Client: The target is the ribonuclease VapC from the Terrabacteria group: MAPPLIVLDTTVLVDLLRGFDASRQFVDALDRRITCSEVTRVELLQGMRPHERSRTERLLSIVHWVPVDEGIARHAGMLGRRFRQSHSGIGAVDLIVAATALELQAPLATHNVRHFPMFKGLQPPY

The starting minibinder is: MSEEEEDYEELEEIIRKYREFLRELKKTQPPEALAYTVYALYSGYLMAKAEATGDRRRASERIERIFSSEPKEIIELLEKYLD

Here is the predicted structure of the unmutated complex.
Amino acid sequence: MAPPLIVLDTTVLVDLLRGFDASRQFVDALDRRITCSEVTRVELLQGMRPHERSRTERLLSIVHWVPVDEGIARHAGMLGRRFRQSHSGIGAVDLIVAATALELQAPLATHNVRHFPMFKGLQPPY
Amino acid sequence: MSEEEEDYEELEEIIRKYREFLRELKKTQPPEALAYTVYALYSGYLMAKAEATGDRRRASERIERIFSSEPKEIIELLEKYLD
Repeated sequence: MAPPLIVLDTTVLVDLLRGFDASRQFVDALDRRITCSEVTRVELLQGMRPHERSRTERLLSIVHWVPVDEGIARHAGMLGRRFRQSHSGIGAVDLIVAATALELQAPLATHNVRHFPMFKGLQPPY
Repeated sequence: MSEEEEDYEELEEIIRKYREFLRELKKTQPPEALAYTVYALYSGYLMAKAEATGDRRRASERIERIFSSEPKEIIELLEKYLD
């Protein structure tokens, strides 16, 4: 039986790469499989500093990566229809991450809580 | 210009806008995953446009049209613009 999942967005992964103690403590305490959309992997790689290459590769190797499939894409479109009128700051990548977490029935960990109104009561993980 | 031709012109613009993002994604993902990523990005673009114009019905119609089409045509565009 696979362990339950948790979806992390770019904000949490960047903290881990940059050595932020609270993010490491959060991840160390998890009893869930660390899961990210493939779009998050791309954002991480595009923001990677040259000296972070080894640490980045190590982090990428332990994450469960989820591709964007038809169901996730349709769900992301539906979320855009429901939430962008009232929350103009939500980006298309945020919608894909949200749809991924919802399709997996997994909680989401992010510091950009304003971008994820579809998760009621969402709080930063640290 | 037909609605279908307009959709493809805007899809080309989305692919160009996200070219480097899509090139990185292509390194590990099959063509269908790229196509569905483009559909999701395009849906976001259409909803932003609807906020600016107030025309949610047209945005909804175009979103439904895109998801009803086969991904083959988007995959061909991706091959054209990501090389």

Consultant: All the structures here are computer models, and every effect on binding is predicted from them, not measured.

Client: The first design is Met47Glu, in the binder's second helix, where methionine lies against target Arg81. What happens?

Consultant: The predicted effect is negative, and no reliable pose emerges. Opposite charges look appealing, but methionine's nonpolar length probably suits the arginine's hydrocarbon stem better.

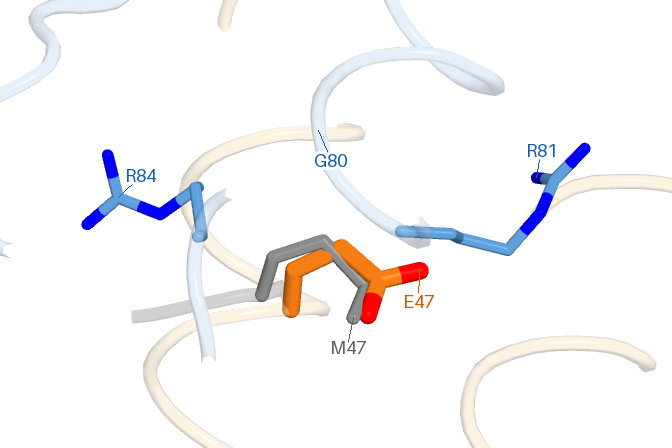
Met47Glu near target Gly80, Arg81 and Arg84, with the old side chain gray, the new one orange and target residues blue. These views use one predicted model apiece and draw its polar contacts as dashes; some don't hold up in repeat predictions, and the text doesn't count them.

Client: What about Tyr36Gln + Ala48Lys + Glu64Gln? Tyr36 covers target Val68, Asp69, Glu70 and Ala73 and hydrogen-bonds to Glu70. Ala48 and Glu64 graze target Arg84 and Arg81, respectively.

Consultant: The predicted effect is strongly negative, with no dependable placement. Losing the ring could hurt, as could making the binder more positive beside arginines.

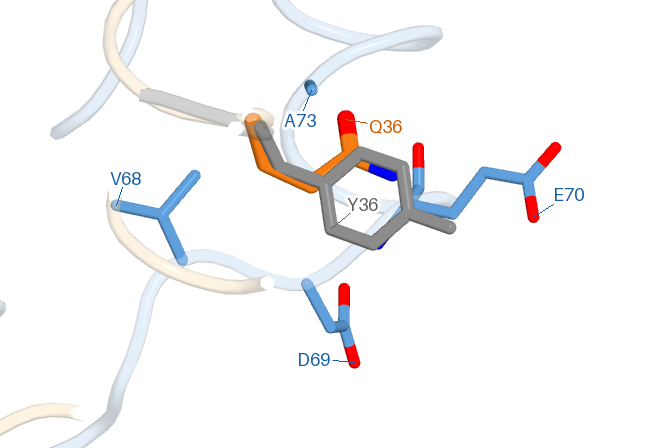
Tyr36Gln overlaid on the earlier pose, by target Val68, Asp69, Glu70 and Ala73.

Client: And Phe21Ala? This first-helix ring rests on target Val39 and Val42.

Consultant: A large negative effect is predicted, and the pose becomes uncertain. Alanine is presumably too small to cover those hydrophobic valines.

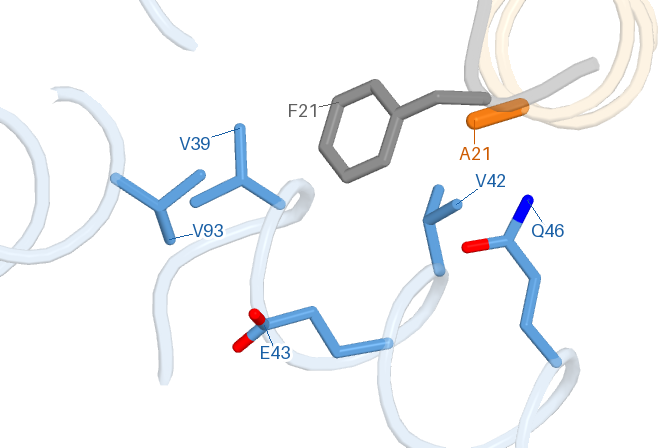
Phe21Ala overlaid on the earlier pose, near target Val39 and Val42.

Client: In the third helix, Arg56 hydrogen-bonds to target Gln85 and the backbone of target Arg81. How does Arg56Phe fare?

Consultant: Its predicted effect is positive, so it becomes the baseline. The ring packs against Gln85. That contact, plus removing a positive charge near the target's arginines, may outweigh the lost hydrogen bonds.

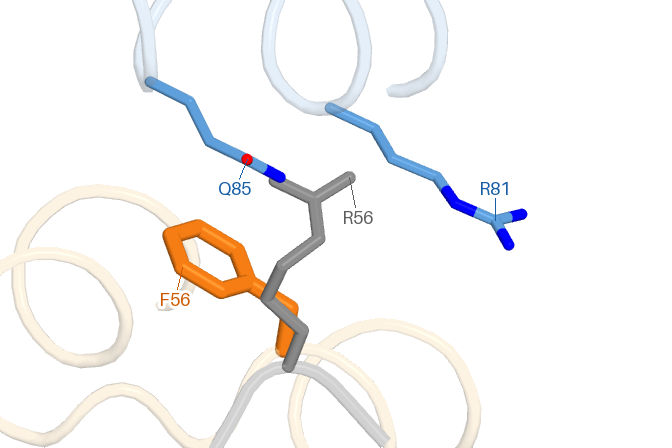
Arg56Phe beside target Arg81 and Gln85.

Client: Next is Phe67His, in the same helix. Phe67 sits on target Ala73 and Arg74, and its backbone hydrogen-bonds to Arg74.

Consultant: Here the predicted effect is negative. Histidine keeps those contacts, but binder Thr28 lets go of target Arg41, and binder Tyr36 loses its bond to target Glu70. A smaller, more polar ring may seat the binder less well.

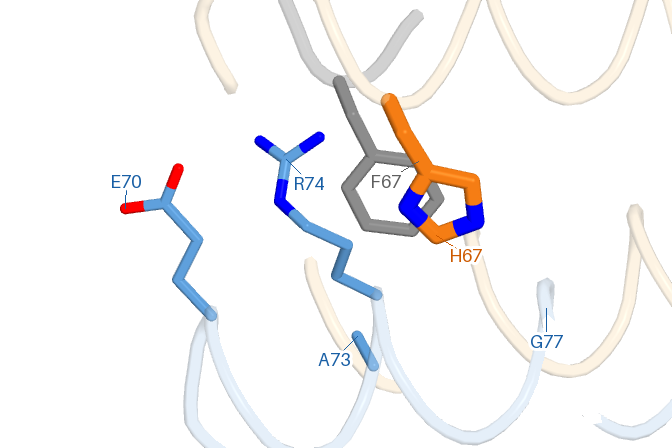
Phe67His near target Ala73 and Arg74.

Client: How about Glu20Lys + Gly44Asp + Phe67Asn? Besides replacing that ring, it alters Glu20, which brushes target Gln46, and Gly44, which brushes target Arg84.

Consultant: The prediction is a strongly negative effect, without a trustworthy pose. Asparagine gives up aromatic packing, and aspartate may crowd the space glycine leaves, but their shares can't be separated.

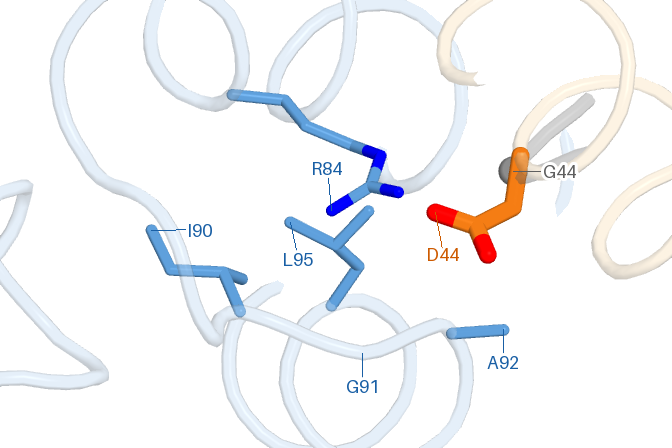
Gly44Asp near target Arg84, Ile90 and Ala92.

Client: Consider Glu24Asp + Ala33Ser + Glu51Tyr. Glu24 leans on target Val42 and Leu45, Ala33 skims target Pro67 and Val68, and Glu51 forms a salt bridge with target Arg84.

Consultant: Together their predicted effect is negative. Ser33 hydrogen-bonds to the target's Val68 backbone, and Tyr51 packs on target Gln85 and bonds to its backbone. However, the shorter Asp24 misses Leu45, the salt bridge disappears, and binder Thr28 loses its bond to target Arg41. Those losses seem to dominate.

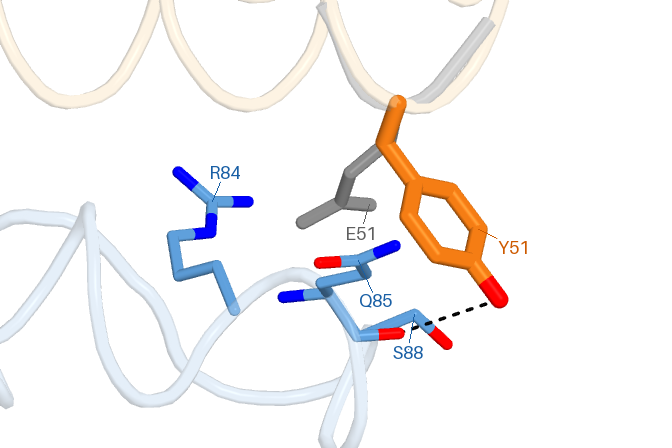
Glu51Tyr near target Arg84 and Gln85.

Client: What does Phe21Glu do? In the baseline, Phe21 touches target Val39, Val42 and Gln46.

Consultant: It has a large negative predicted effect and yields no convincing pose. As with alanine, the valines likely lose their hydrophobic cover, and burying a charge would add to the cost.

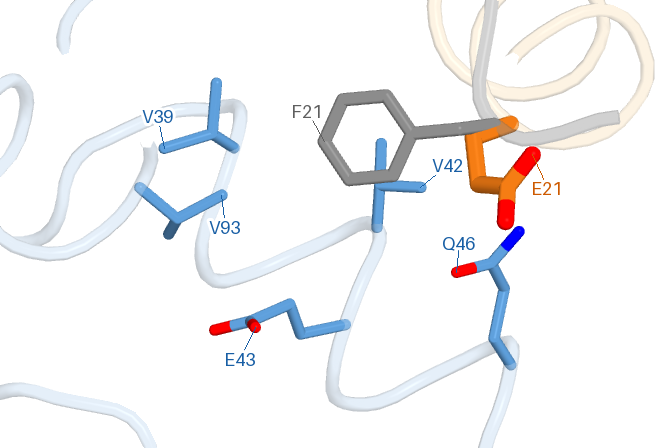
Phe21Glu overlaid on the earlier pose, near target Val39, Val42 and Gln46.

Client: And Gln29Lys, in the loop after the first helix? Gln29 lies against target Glu38 and hydrogen-bonds to it.

Consultant: The predicted effect is sharply negative, and the binder's position is unresolved. Lysine could in principle pair with Glu38, but target Arg41 is nearby, and glutamine's neutral amide may fit between them better.

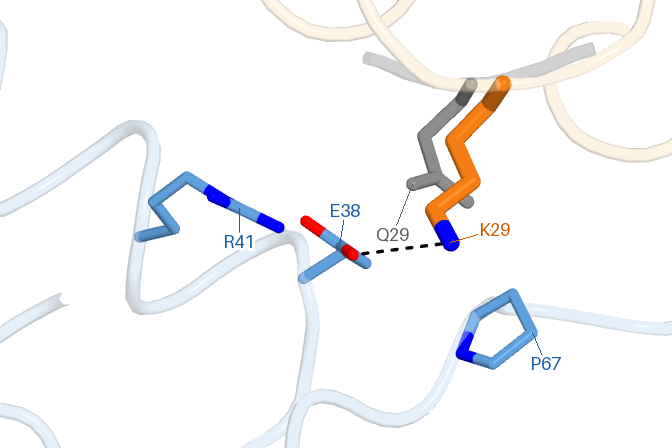
Gln29Lys near target Glu38, Arg41 and Pro67.

Client: Take Glu24Lys + Tyr36Leu + Ser68Arg. Glu24 contacts target Val42 and Leu45, Tyr36 spans target Val68 to Glu70 plus Ala73, and Ser68 just reaches target Arg74.

Consultant: This gives a strongly negative predicted effect, with no credible pose. Leucine lacks tyrosine's flat face and hydroxyl, and the added positive charges may repel the target's arginines.

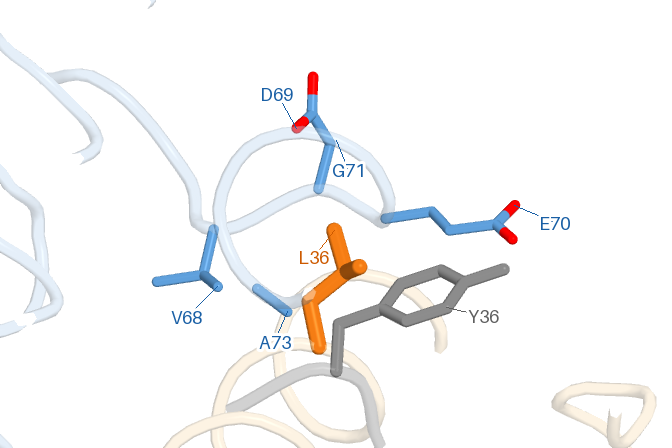
Tyr36Leu overlaid on the earlier pose, by target Val68, Asp69, Glu70 and Ala73.

Client: What about Tyr36Ser alone, on that same target patch?

Consultant: The predicted effect is heavily negative, and the models offer no firm placement. Serine keeps a hydroxyl but has neither the reach nor the surface of the ring, which appears to be an anchor.

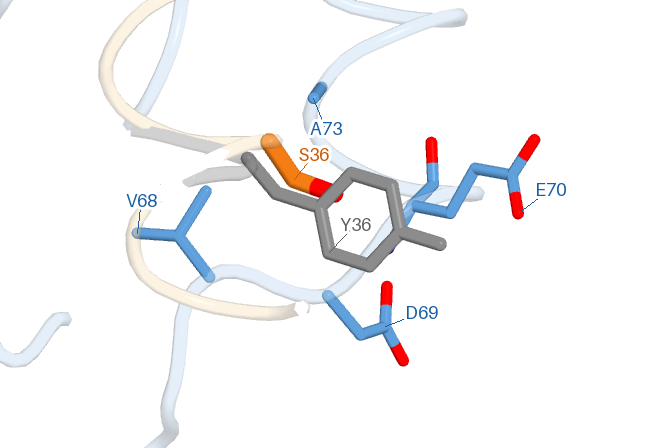
Tyr36Ser by target Val68, Asp69, Glu70 and Ala73.

Client: Now Met47Ser + Ala48Trp + Ser60Tyr. Met47 rests on target Gly80 and Arg81, while Ala48 and Ser60 lightly touch target Arg84 and Arg81, respectively.

Consultant: A large negative effect is predicted. Tyr60 gains packing on Arg81, but Ser47 hardly reaches its partners, and Trp48 still only grazes Arg84. The added bulk apparently fails to replace methionine's fit.

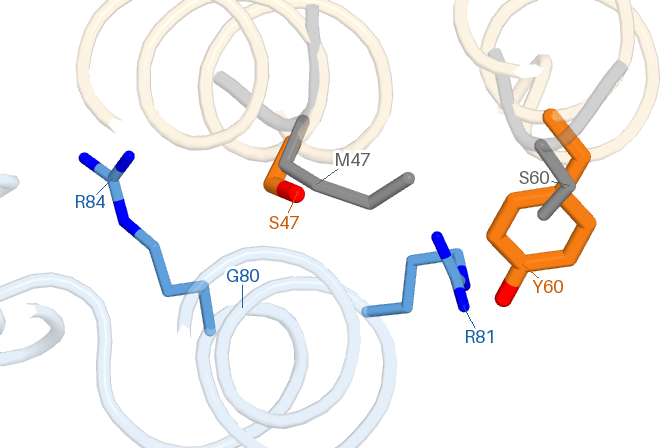
Met47Ser and Ser60Tyr near target Gly80, Arg81 and Arg84.

Client: And Ala40Val? This second-helix alanine sits against target Ala73 and Ile96.

Consultant: The predicted effect is strongly positive, and valine joins Phe56 in the baseline. It also reaches target Ala76 and Ala92, probably filling a hydrophobic hollow. Binder Phe21, Leu41 and Phe67 pick up target Val93, Ala92 and Gly77, respectively. The gain comes despite losing the hydrogen bonds from binder Thr28 to target Arg41 and binder Tyr36 to target Glu70.

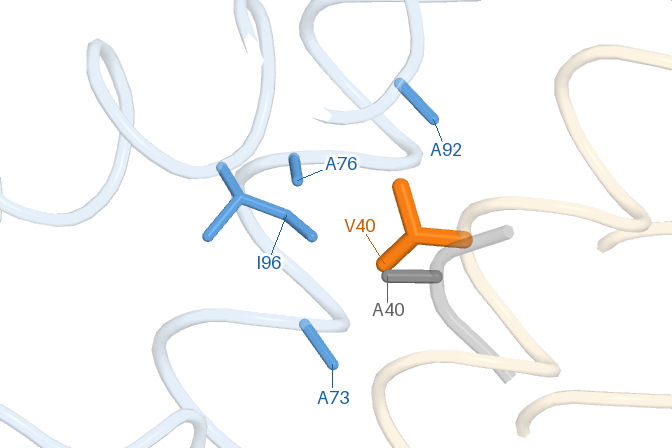
Ala40Val among target Ala73, Ala76, Ala92 and Ile96.

Client: Ala48 only grazes target Arg84. What does Ala48Gly do?

Consultant: Its predicted effect is strongly negative, leaving the pose in doubt. So faint a contact doesn't explain that; glycine's flexibility may weaken the second helix.

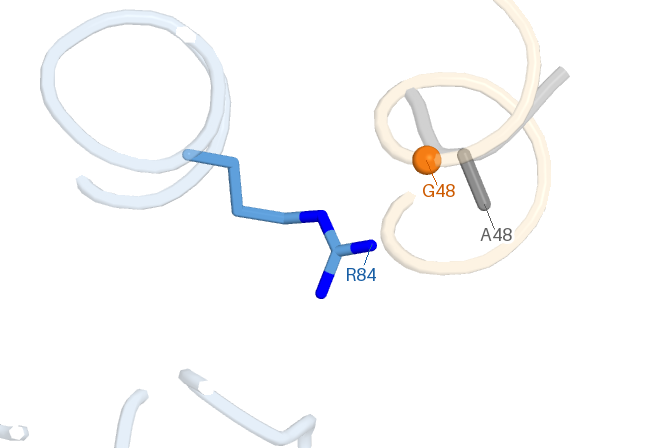
Ala48Gly overlaid on the earlier pose, beside target Arg84.

Client: How does Leu25Ile + Tyr36His + Phe67Glu fare? Leu25 contacts target Glu38 and Val42, Tyr36 target Asp69, Glu70 and Ala73, and Phe67 target Ala73, Arg74 and Gly77.

Consultant: The predicted effect is very negative, and the binder docks differently. Ile25 moves onto target Ala92, while His36 and Glu67 only skim target Gln46. Replacing both large rings plausibly removes what held the original orientation.

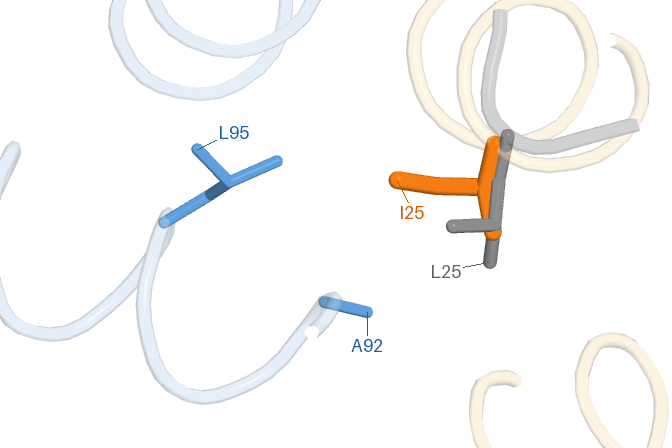
Leu25Ile near target Ala92 and Leu95, with the old binder overlaid on the new pose.

Client: What about Ala33Ser + Ala48Ser + Ser69Met? Ala33 brushes target Val68, Ala48 brushes target Arg84, and Ser69, in a loop, has no consistent partner.

Consultant: The predicted effect is positive, so all three enter the baseline. Ser33 hydrogen-bonds to the Val68 backbone, and both Ser48 and the backbone of binder Gly44 bond to Arg84. Met69 finds no lasting partner, and binder Leu41 leaves target Ala92. The new bonds probably help, but no change can be credited alone, and Ser33 also appeared in an unfavorable combination.

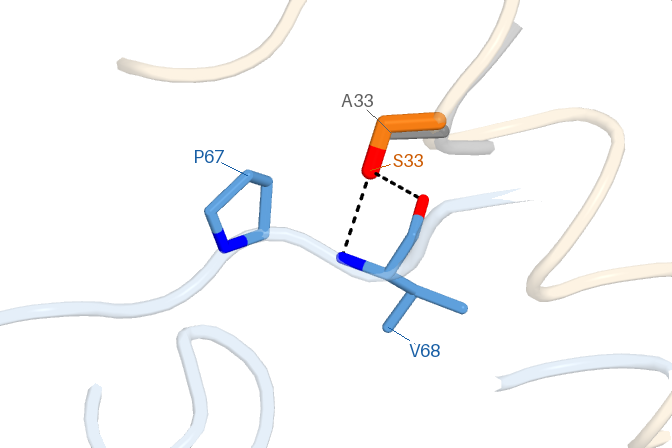
Ala33Ser beside target Pro67 and Val68.

Client: And Tyr36Phe? Tyr36 currently lies on target Asp69, Glu70 and Ala73.

Consultant: A negative effect is predicted, although phenylalanine touches the same residues. The Glu70 hydrogen bond was already absent, so the contacts don't explain it. Perhaps the hydroxyl suits these acidic surroundings.

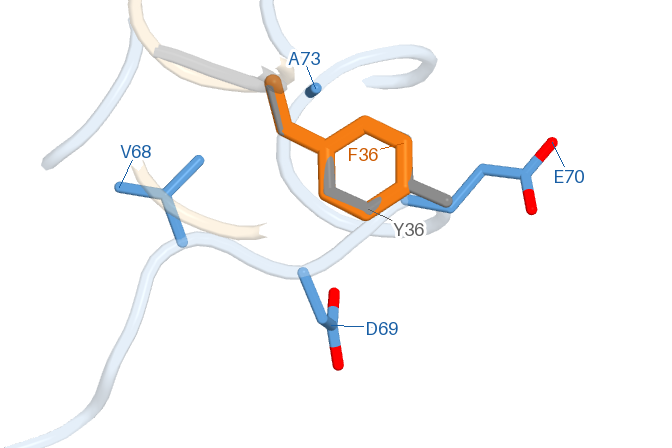
Tyr36Phe by target Asp69, Glu70 and Ala73.

Client: Which design is best overall?

Consultant: The one carrying Ala33Ser + Ala40Val + Ala48Ser + Arg56Phe + Ser69Met. Its modelled interface is confident, and its predicted effect relative to the start is strongly positive. Its sequence is: MSEEEEDYEELEEIIRKYREFLRELKKTQPPESLAYTVYVLYSGYLMSKAEATGDFRRASERIERIFSMEPKEIIELLEKYLD

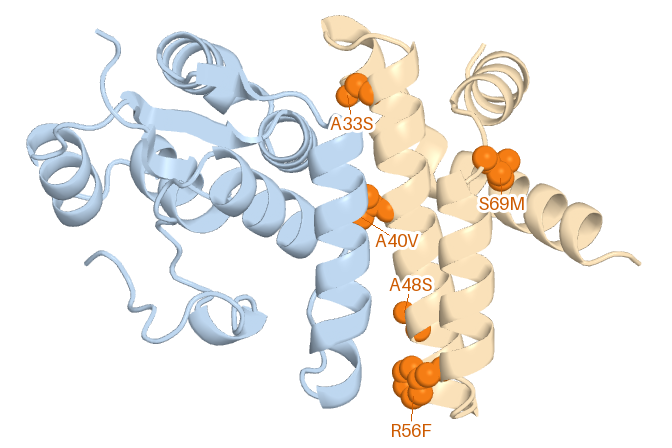
The final complex, with the target pale blue, the binder pale orange and side chains that differ from the start as orange spheres.

Client: So what does this target want from a binder?

Consultant: The predictions favor a snug hydrophobic center: binder Val40 among target Ala73, Ala76, Ala92 and Ile96, and binder Phe21 over target Val39, Val42 and Val93. They also favor binder Tyr36 on the target's Asp69 and Glu70, binder Phe67 along target Ala73 and Arg74, binder Met47 against target Arg81, and binder Phe56 on target Gln85.

Around these, they prefer binder Gln29 bonding to target Glu38. With less certainty, since the changes came in groups, they support binder Ser33 at the target's Val68 backbone, binder Glu24 reaching target Leu45, and binder Gly44, Ser48 and Glu51 around target Arg84.

They argue against shrinking the binder's rings at 21, 36 and 67, dropping Tyr36's hydroxyl, putting glycine at 48, or placing a charge at 21, 29 or 47, even when an opposite charge lies close by.